# Fitting a nanobody to a helix and its neighboring strands

One face of the acylphosphatase from Rhizobium etli poses a mixed chemical problem. A helix lies beside beta strands, with hydrophobic side chains scattered among acidic ones. A binder has to cover the greasy patches without stranding a charge away from water or a partner.

The target sequence: MSDHNEAVRVRISGRVQGVGFRMWTRDEALRLGVTGWVRNEADGSVSALIAGADSAISAMIERLRRGPAGASVSGVETEVAQLENMPRDFRITG

The starting nanobody: QVQLVESGGGLVQAEGSLRLSCLVSGDVSNLNIAGWYRQAPGKQREFVARIFGESSIKYADSVRGRFTISKDNSKKTLYLQMGSLQPEDTAVYYCRLLSSGVYWGQGTQVTVSS

Here is the predicted structure of the unmutated complex.
């Protein structure tokens, strides 16, 4: 297995709060073997930290671009996250 | 919007070298999460090399020491310098960029003859 653990910070824009996005995100992360967290932001966006193998992160990003039924994702922004310790679970933090 | 175009593939004899390029166009802020993958006939696409940020570079064990990944942010170009090529390296090589989504190029064929 040649995938390597990495972490990416993600901001998801659109009609993404109040539509079950955070619970759905956690369920998808658990299914894909992704750890990290997800939270609502005051500006209406959803933020997440996702960590895992390259393939898992790629799959997770593709899911986040679609979102759950009821959501309308207008944009996804990613940036490198440098972590000393990789998260061991996936949590909703806000 | 975002498009990746690979080039530099071709036919080369074993022990030869090739340099692949991946030109990224469109609304792209950086090449910080980028890499090369390959797919041989009848096999799944596999990881070759990646850059993560400015200093983290990883290689598949099968290519370590023979391949070198690099980038030029000003030219929006990702490179793969391939040396000591072997027939087992024959594949279509794809670049991948993670930015506002996951973007793949259409690939460039590399064929290594014995």
């Amino acid at each position: 297995m040649s995938d390597h653990n990495e972490a990416v910070r993600v901001r998801i824009s659109g009609r993404v709060q109040g539509v079950g996005f955070r619970m759905w995100t956690r369920d998808e992360a658990l299914r894909l073997g992704v750890t990290g967290w997800v939270r609502n932001e005051a500006d209406g966006s959803v933020s997440a930290l996702i960590a895992g193998a390259d393939s898992a992160i790629s799959a997770m990003i593709e899911r986040l671009r679609r979102g759950p039924a009821g959501a309308s994702v207008s944009g996804v922004e990613t940036e490198v996250a440098q972590l000393e310790n990789m998260p061991r679970d996936f949590r909703i933090t806000g | 919007q975002v498009q990746l175009v690979e080039s530099g593939g071709g036919l080369v004899q074993a022990e030869g070298s090739l340099r692949l390029s991946c030109l990224v166009s469109g609304d792209v802020s950086n090449l910080n999460i980028a890499g090369w993958y390959r797919q041989a006939p009848g096999k799944q696409r596999e990881f070759v090399a990646r850059i993560f940020g400015e200093s983290s570079i990883k290689y598949a064990d099968s290519v370590r020491g023979r391949f070198t990944i690099s980038k030029d942010n000003s030219k929006k170009t990702l490179y793969l310098q391939m040396g000591s090529l072997q027939p087992e390296d024959t594949a279509v090589y794809y670049c991948r960029l993670l930015s506002s989504g996951v973007y793949w190029g259409q690939g460039t064929q590399v064929t290594v003859s014995s």

All structures and binding outcomes here come from a prediction model, and none was measured in an assay. Residues are numbered sequentially along each chain, with no antibody numbering scheme. Each candidate changes the nanobody and is compared with the working design, the best one so far.

## CDR2 and the CDR3 loop

If Phe52 to Ile and Gly53 to Asp are made together, the binder is predicted to bind far worse. Phe52 rests on the target's Glu6, Ala7, Val8 and Val80, while Gly53 grazes Val80. The model cannot place this variant reliably. Losing the ring or adding an acid near Glu6 could each be responsible.

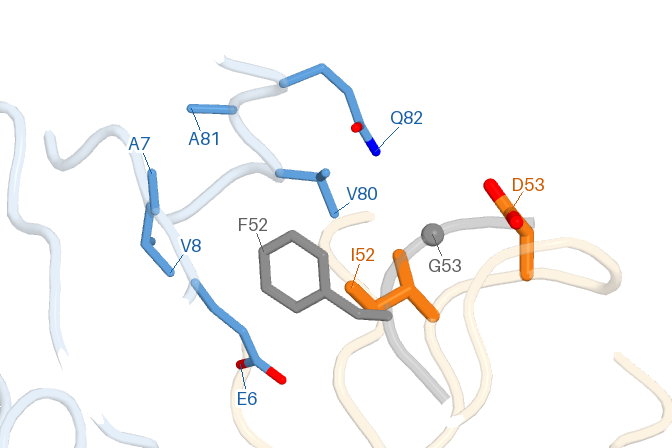
Phe52 to Ile and Gly53 to Asp, overlaid on the earlier pose near target Glu6, Val8 and Val80, with old side chains gray, new ones orange and target residues blue. These views use one predicted model apiece and draw its polar contacts as dashes; the text follows the consensus of the predictions, so the two can differ.

Ser99 to Pro with Ser100 to Asn is worth a look, because it sharply impairs predicted binding. Ser99 has a backbone hydrogen bond with the target's Thr78, and Ser100 brushes its Arg65 and Val76. No dependable pose remains. Proline stiffens a loop and lacks a backbone NH, making it a suspect, though Asn may contribute.

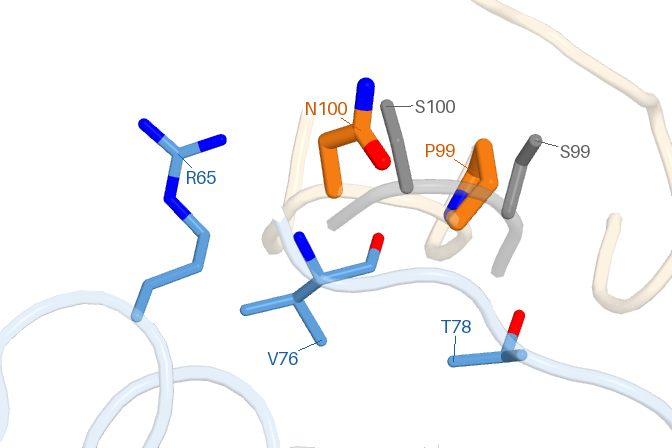
Ser99 to Pro and Ser100 to Asn, with target Arg65, Val76 and Thr78.

Here's the deal with Gly101 to Glu: it is expected to bind much worse. Gly101 only skims the target's Ile61 and Arg65. Glutamate might seem a natural partner for that arginine, but no trustworthy complex emerges. The loop may need glycine's small size or flexibility.

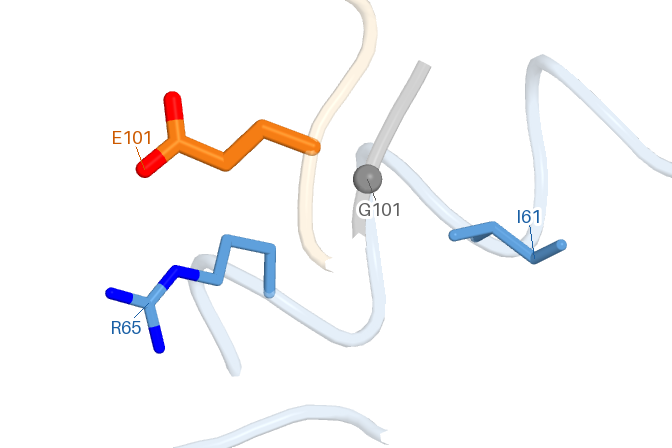
Gly101 to Glu, with target Ile61 and Arg65.

The affinity of the Arg50 to Tyr variant is estimated to be lower than the working design's. Arg50 forms salt bridges with the target's Glu6 and Asp54. With tyrosine the pose becomes uncertain, plausibly because a rigid, neutral ring is a poor substitute for a long cation beside these acids.

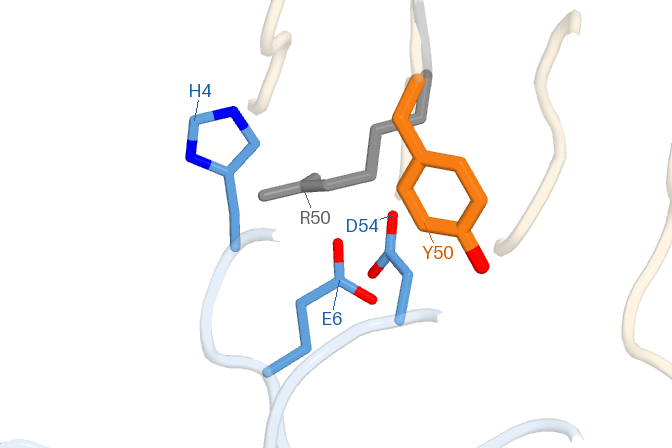
Arg50 to Tyr, overlaid on the earlier pose beside target His4, Glu6 and Asp54.

## The face of the helix

As for Tyr59 to Leu with Val102 to Lys, the binder ends up binding far worse in the model. Tyr59 has no consistent target contact, whereas Val102 nestles against Ser58, Ile61 and Glu62 on the target's helix. The variant finds no convincing placement. Lysine may fit that spot badly despite the nearby acid, but Leu59 could also disturb the nanobody itself.

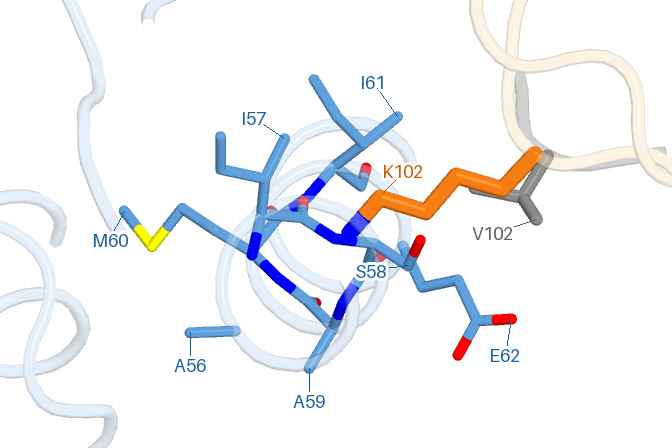
Val102 to Lys, overlaid on the earlier pose along target Ala56 through Glu62.

Arg96 to Gln with Val102 to Ser is expected to weaken the complex. Arg96 hydrogen-bonds to the target's Ser58, which Val102 also touches. Both sides of that arrangement change at once and the pose is left in doubt, so this candidate alone cannot separate their effects.

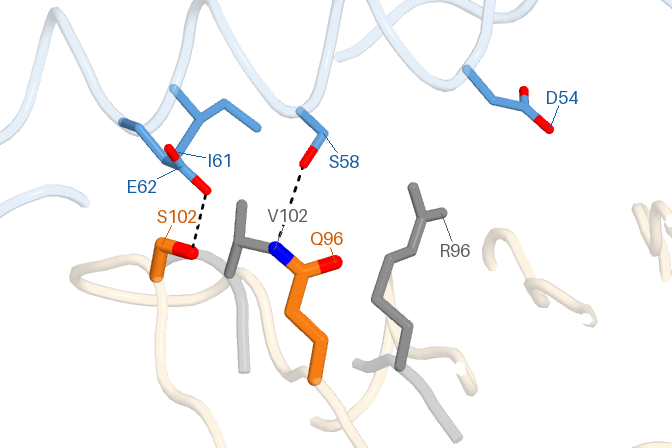
Arg96 to Gln and Val102 to Ser, with target Asp54, Ser58, Ile61 and Glu62.

If Leu98 to Arg is made, predicted binding gets far worse. Leu98 lies against the target's Ile61, a classic hydrophobic pairing, and with arginine the model settles on no clear pose. The likely cost is pushing a long, charged group into a nonpolar contact.

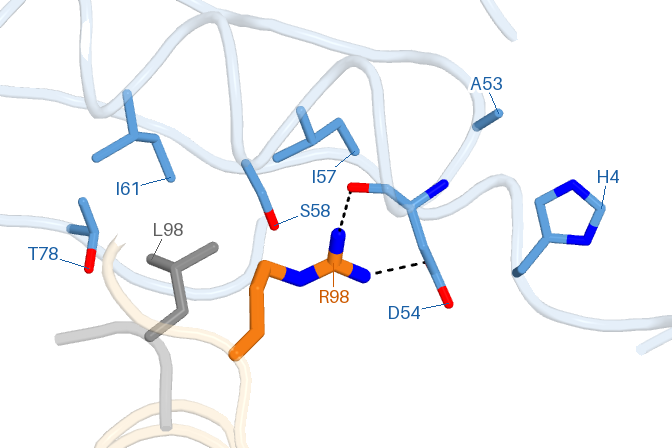
Leu98 to Arg, with target Asp54, Ile57, Ser58, Ile61 and Thr78.

Val102 to Ser deserves a look by itself, because it impairs computed binding. Serine is smaller and more polar than the valine covering the target's Ser58, Ile61 and Glu62, and the pose is again unreliable. Since this change is enough for a comparable loss, the earlier pair says little about Arg96.

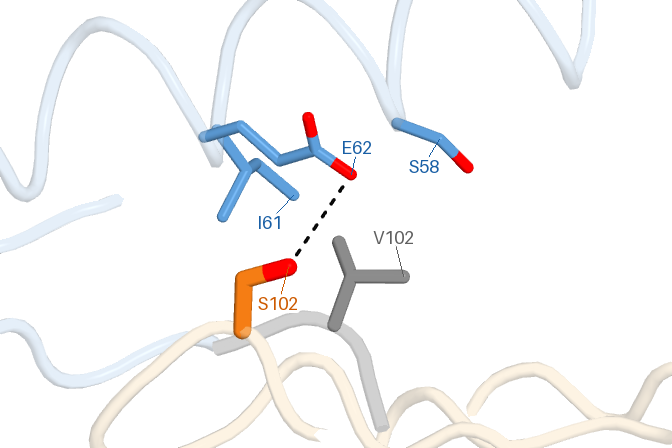
Val102 to Ser, with target Ser58, Ile61 and Glu62.

## Across the strands and the helix

Here's how Phe52 to Leu with Ser99 to Asp fares: it is predicted to bind much worse. The candidate removes the ring over the target's Glu6, Ala7, Val8 and Val80, and adds an acid where the binder bonds to target Thr78. No credible pose results, and either change could be the cause.

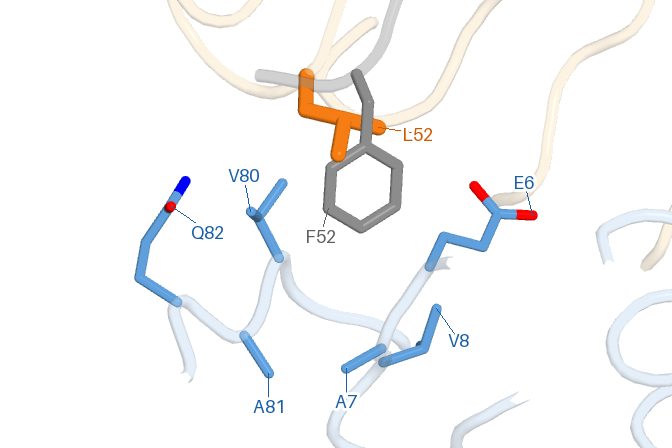
Phe52 to Leu, with target Glu6, Ala7, Val8 and Val80.

With Arg50 to Val and Val102 to Gln, estimated affinity is far below the working design's. Valine cannot replace the salt bridges to the target's Glu6 and Asp54, and glutamine brings a longer, polar group to its Ile61. The placement is uncertain, and the blame cannot be divided.

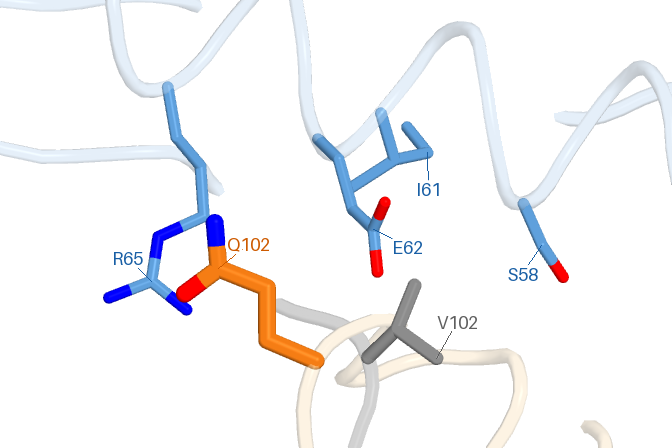
Val102 to Gln, overlaid on the earlier pose with target Ser58, Ile61, Glu62 and Arg65.

As for Ser100 to Gly, the modelled binder ends up binding about as well as before. Where serine brushed the target's Arg65 and Val76, glycine makes backbone hydrogen bonds with Arg65 and Thr78. The binder's Tyr37 gains a hydrogen bond to target Asp54, and Arg96 a salt bridge to Glu6. However, Phe52 leaves target Val8 and Ser99 loses its bond to Thr78. The trade appears even, and the starting nanobody remains the working design.

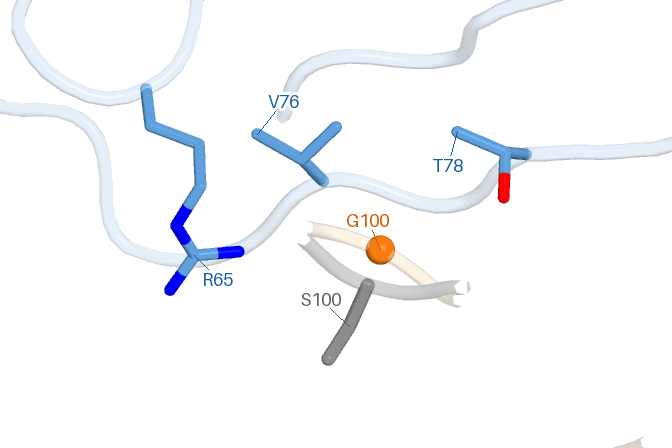
Ser100 to Gly, with target Arg65, Val76 and Thr78.

## CDR1 and CDR2 beside the strands

Ile33 to Leu is expected to strengthen the complex. Isoleucine touches the target's Val8 and Val80, while leucine lies along Thr78, Glu79 and Val80. The binder's Tyr37 gains a hydrogen bond to target Asp54, and Leu98 a backbone bond with Thr78, although Phe52 lets go of Ala7 and Val8. Moving the side chain's branch one carbon outward seems to seat the nanobody better along this strand. Leu33 joins the working design.

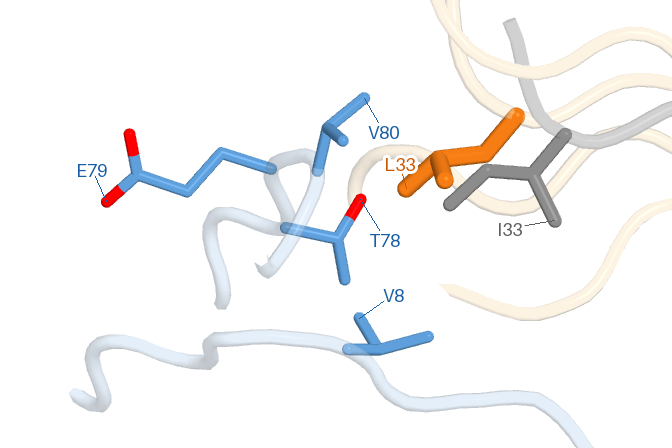
Ile33 to Leu, with target Val8, Thr78, Glu79 and Val80.

If Arg50 to Lys is made, the binder is predicted to bind worse. In the current working design Arg50 only grazes the target's Glu6, whereas lysine forms salt bridges with Glu6 and Asp54. These contacts don't explain the loss, but they do suggest that positive charge alone is not enough here.

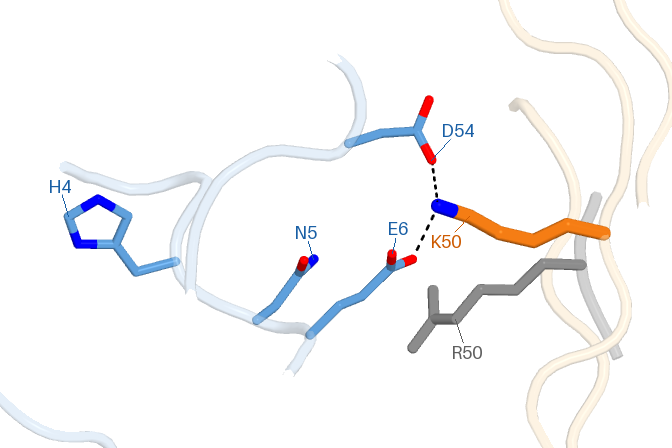
Arg50 to Lys, with target His4, Asn5, Glu6 and Asp54.

Phe52 to His with Tyr103 to Phe is worth a look, because it greatly improves predicted binding. Phe52 by now leans only on the target's Glu6, and histidine keeps that contact while adding a hydrogen bond. Arg50 gains a bond to the backbone of target Asn5, and Ser99 pairs backbone to backbone with Thr78. Neither residue at binder position 103 steadily touches the target. A polar ring beside an acid is an appealing explanation, but Phe103 could help indirectly, and neither change is tested alone. Both enter the working design.

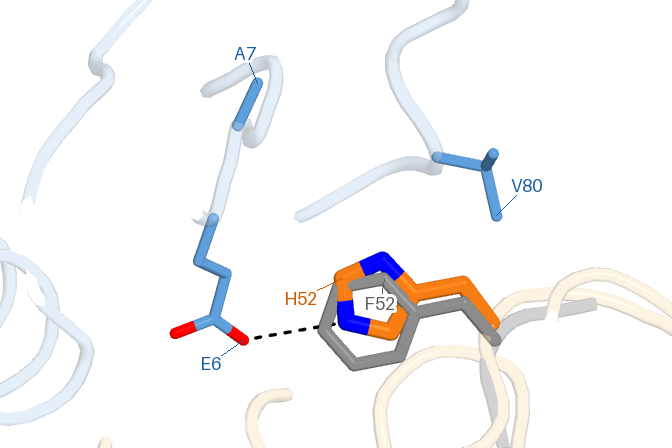
Phe52 to His, with target Glu6, Ala7 and Val80.

## CDR3 along the helix

Here's the deal with Ser100 to Thr: it is computed to bind about the same. Both residues make a backbone hydrogen bond with the target's Arg65. Together with the glycine result, this suggests the side chain matters little as long as it is small. The working design keeps serine.

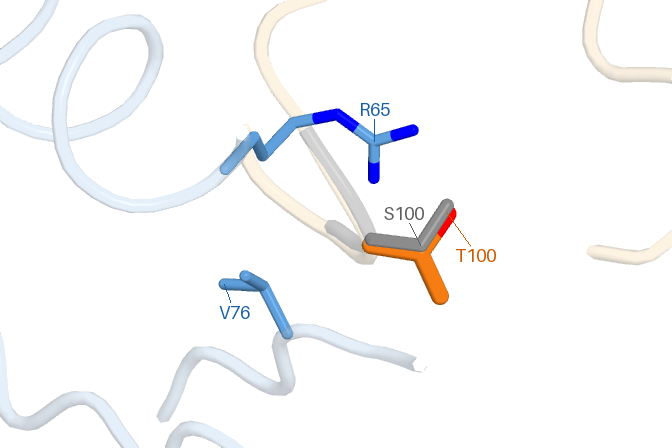
Ser100 to Thr, with target Arg65 and Val76.

The Val102 to Thr variant's affinity is estimated to be far lower than the working design's. Threonine is nearly valine's shape, with a hydroxyl replacing a methyl, yet the fit against the target's Ser58, Ile61 and Glu62 gives way to an uncertain pose. As with serine, added polarity is the likely problem.

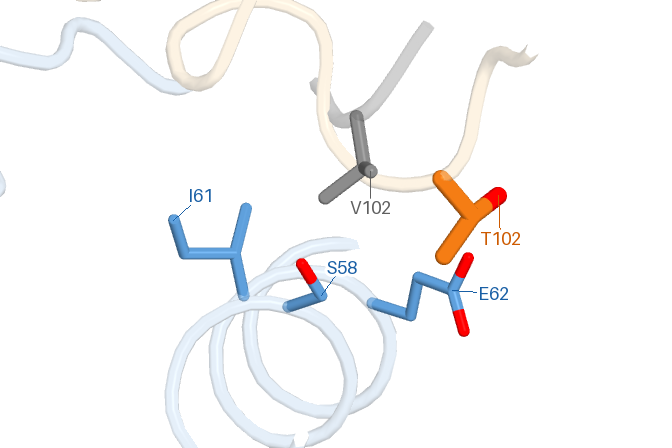
Val102 to Thr, overlaid on the earlier pose with target Ser58, Ile61 and Glu62.

## What this surface wants

The best design overall carries Ile33 to Leu, Phe52 to His and Tyr103 to Phe. It is predicted to bind far better than the start, with a confidently modelled interface.

The final sequence: QVQLVESGGGLVQAEGSLRLSCLVSGDVSNLNLAGWYRQAPGKQREFVARIHGESSIKYADSVRGRFTISKDNSKKTLYLQMGSLQPEDTAVYYCRLLSSGVFWGQGTQVTVSS

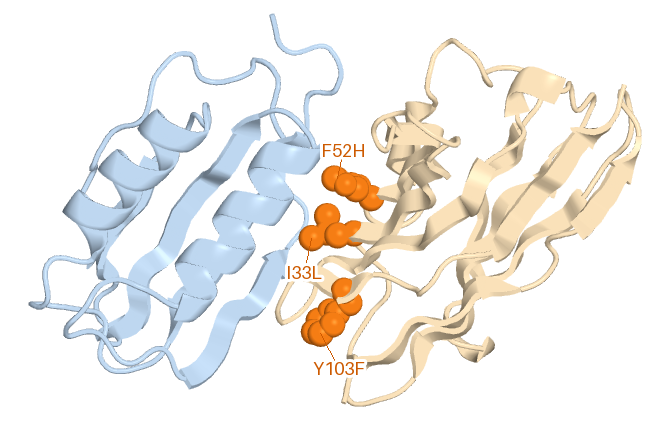
The final complex, with the target pale blue, the binder pale orange and side chains that differ from the start as orange spheres.

The predictions favor nonpolar side chains at the center: the binder's Leu98 and Val102 over target Ile61, and Leu33 along target Thr78 to Val80. CDR3 adds backbone hydrogen bonds, from Leu98 and Ser99 to target Thr78 and from Ser100 to target Arg65. Position 100 tolerates Gly, Ser or Thr.

At the acidic end, the predictions favor hydrogen-bonding side chains. The binder's His52 bonds to target Glu6, while Arg96 forms a salt bridge there and also reaches Asp54 and Ser58. Framework residues Tyr37 and Phe47 cover target Asp54, and Arg50 and Lys58 hold the backbone of target Asn5 and Asp3, respectively.

The predictions argue against polar residues at binder position 102, arginine at 98, glutamate at 101 and replacing Arg50, even with lysine. Aliphatic residues at 52 and Pro or Asp at 99 also call for caution, though they appear only alongside other changes.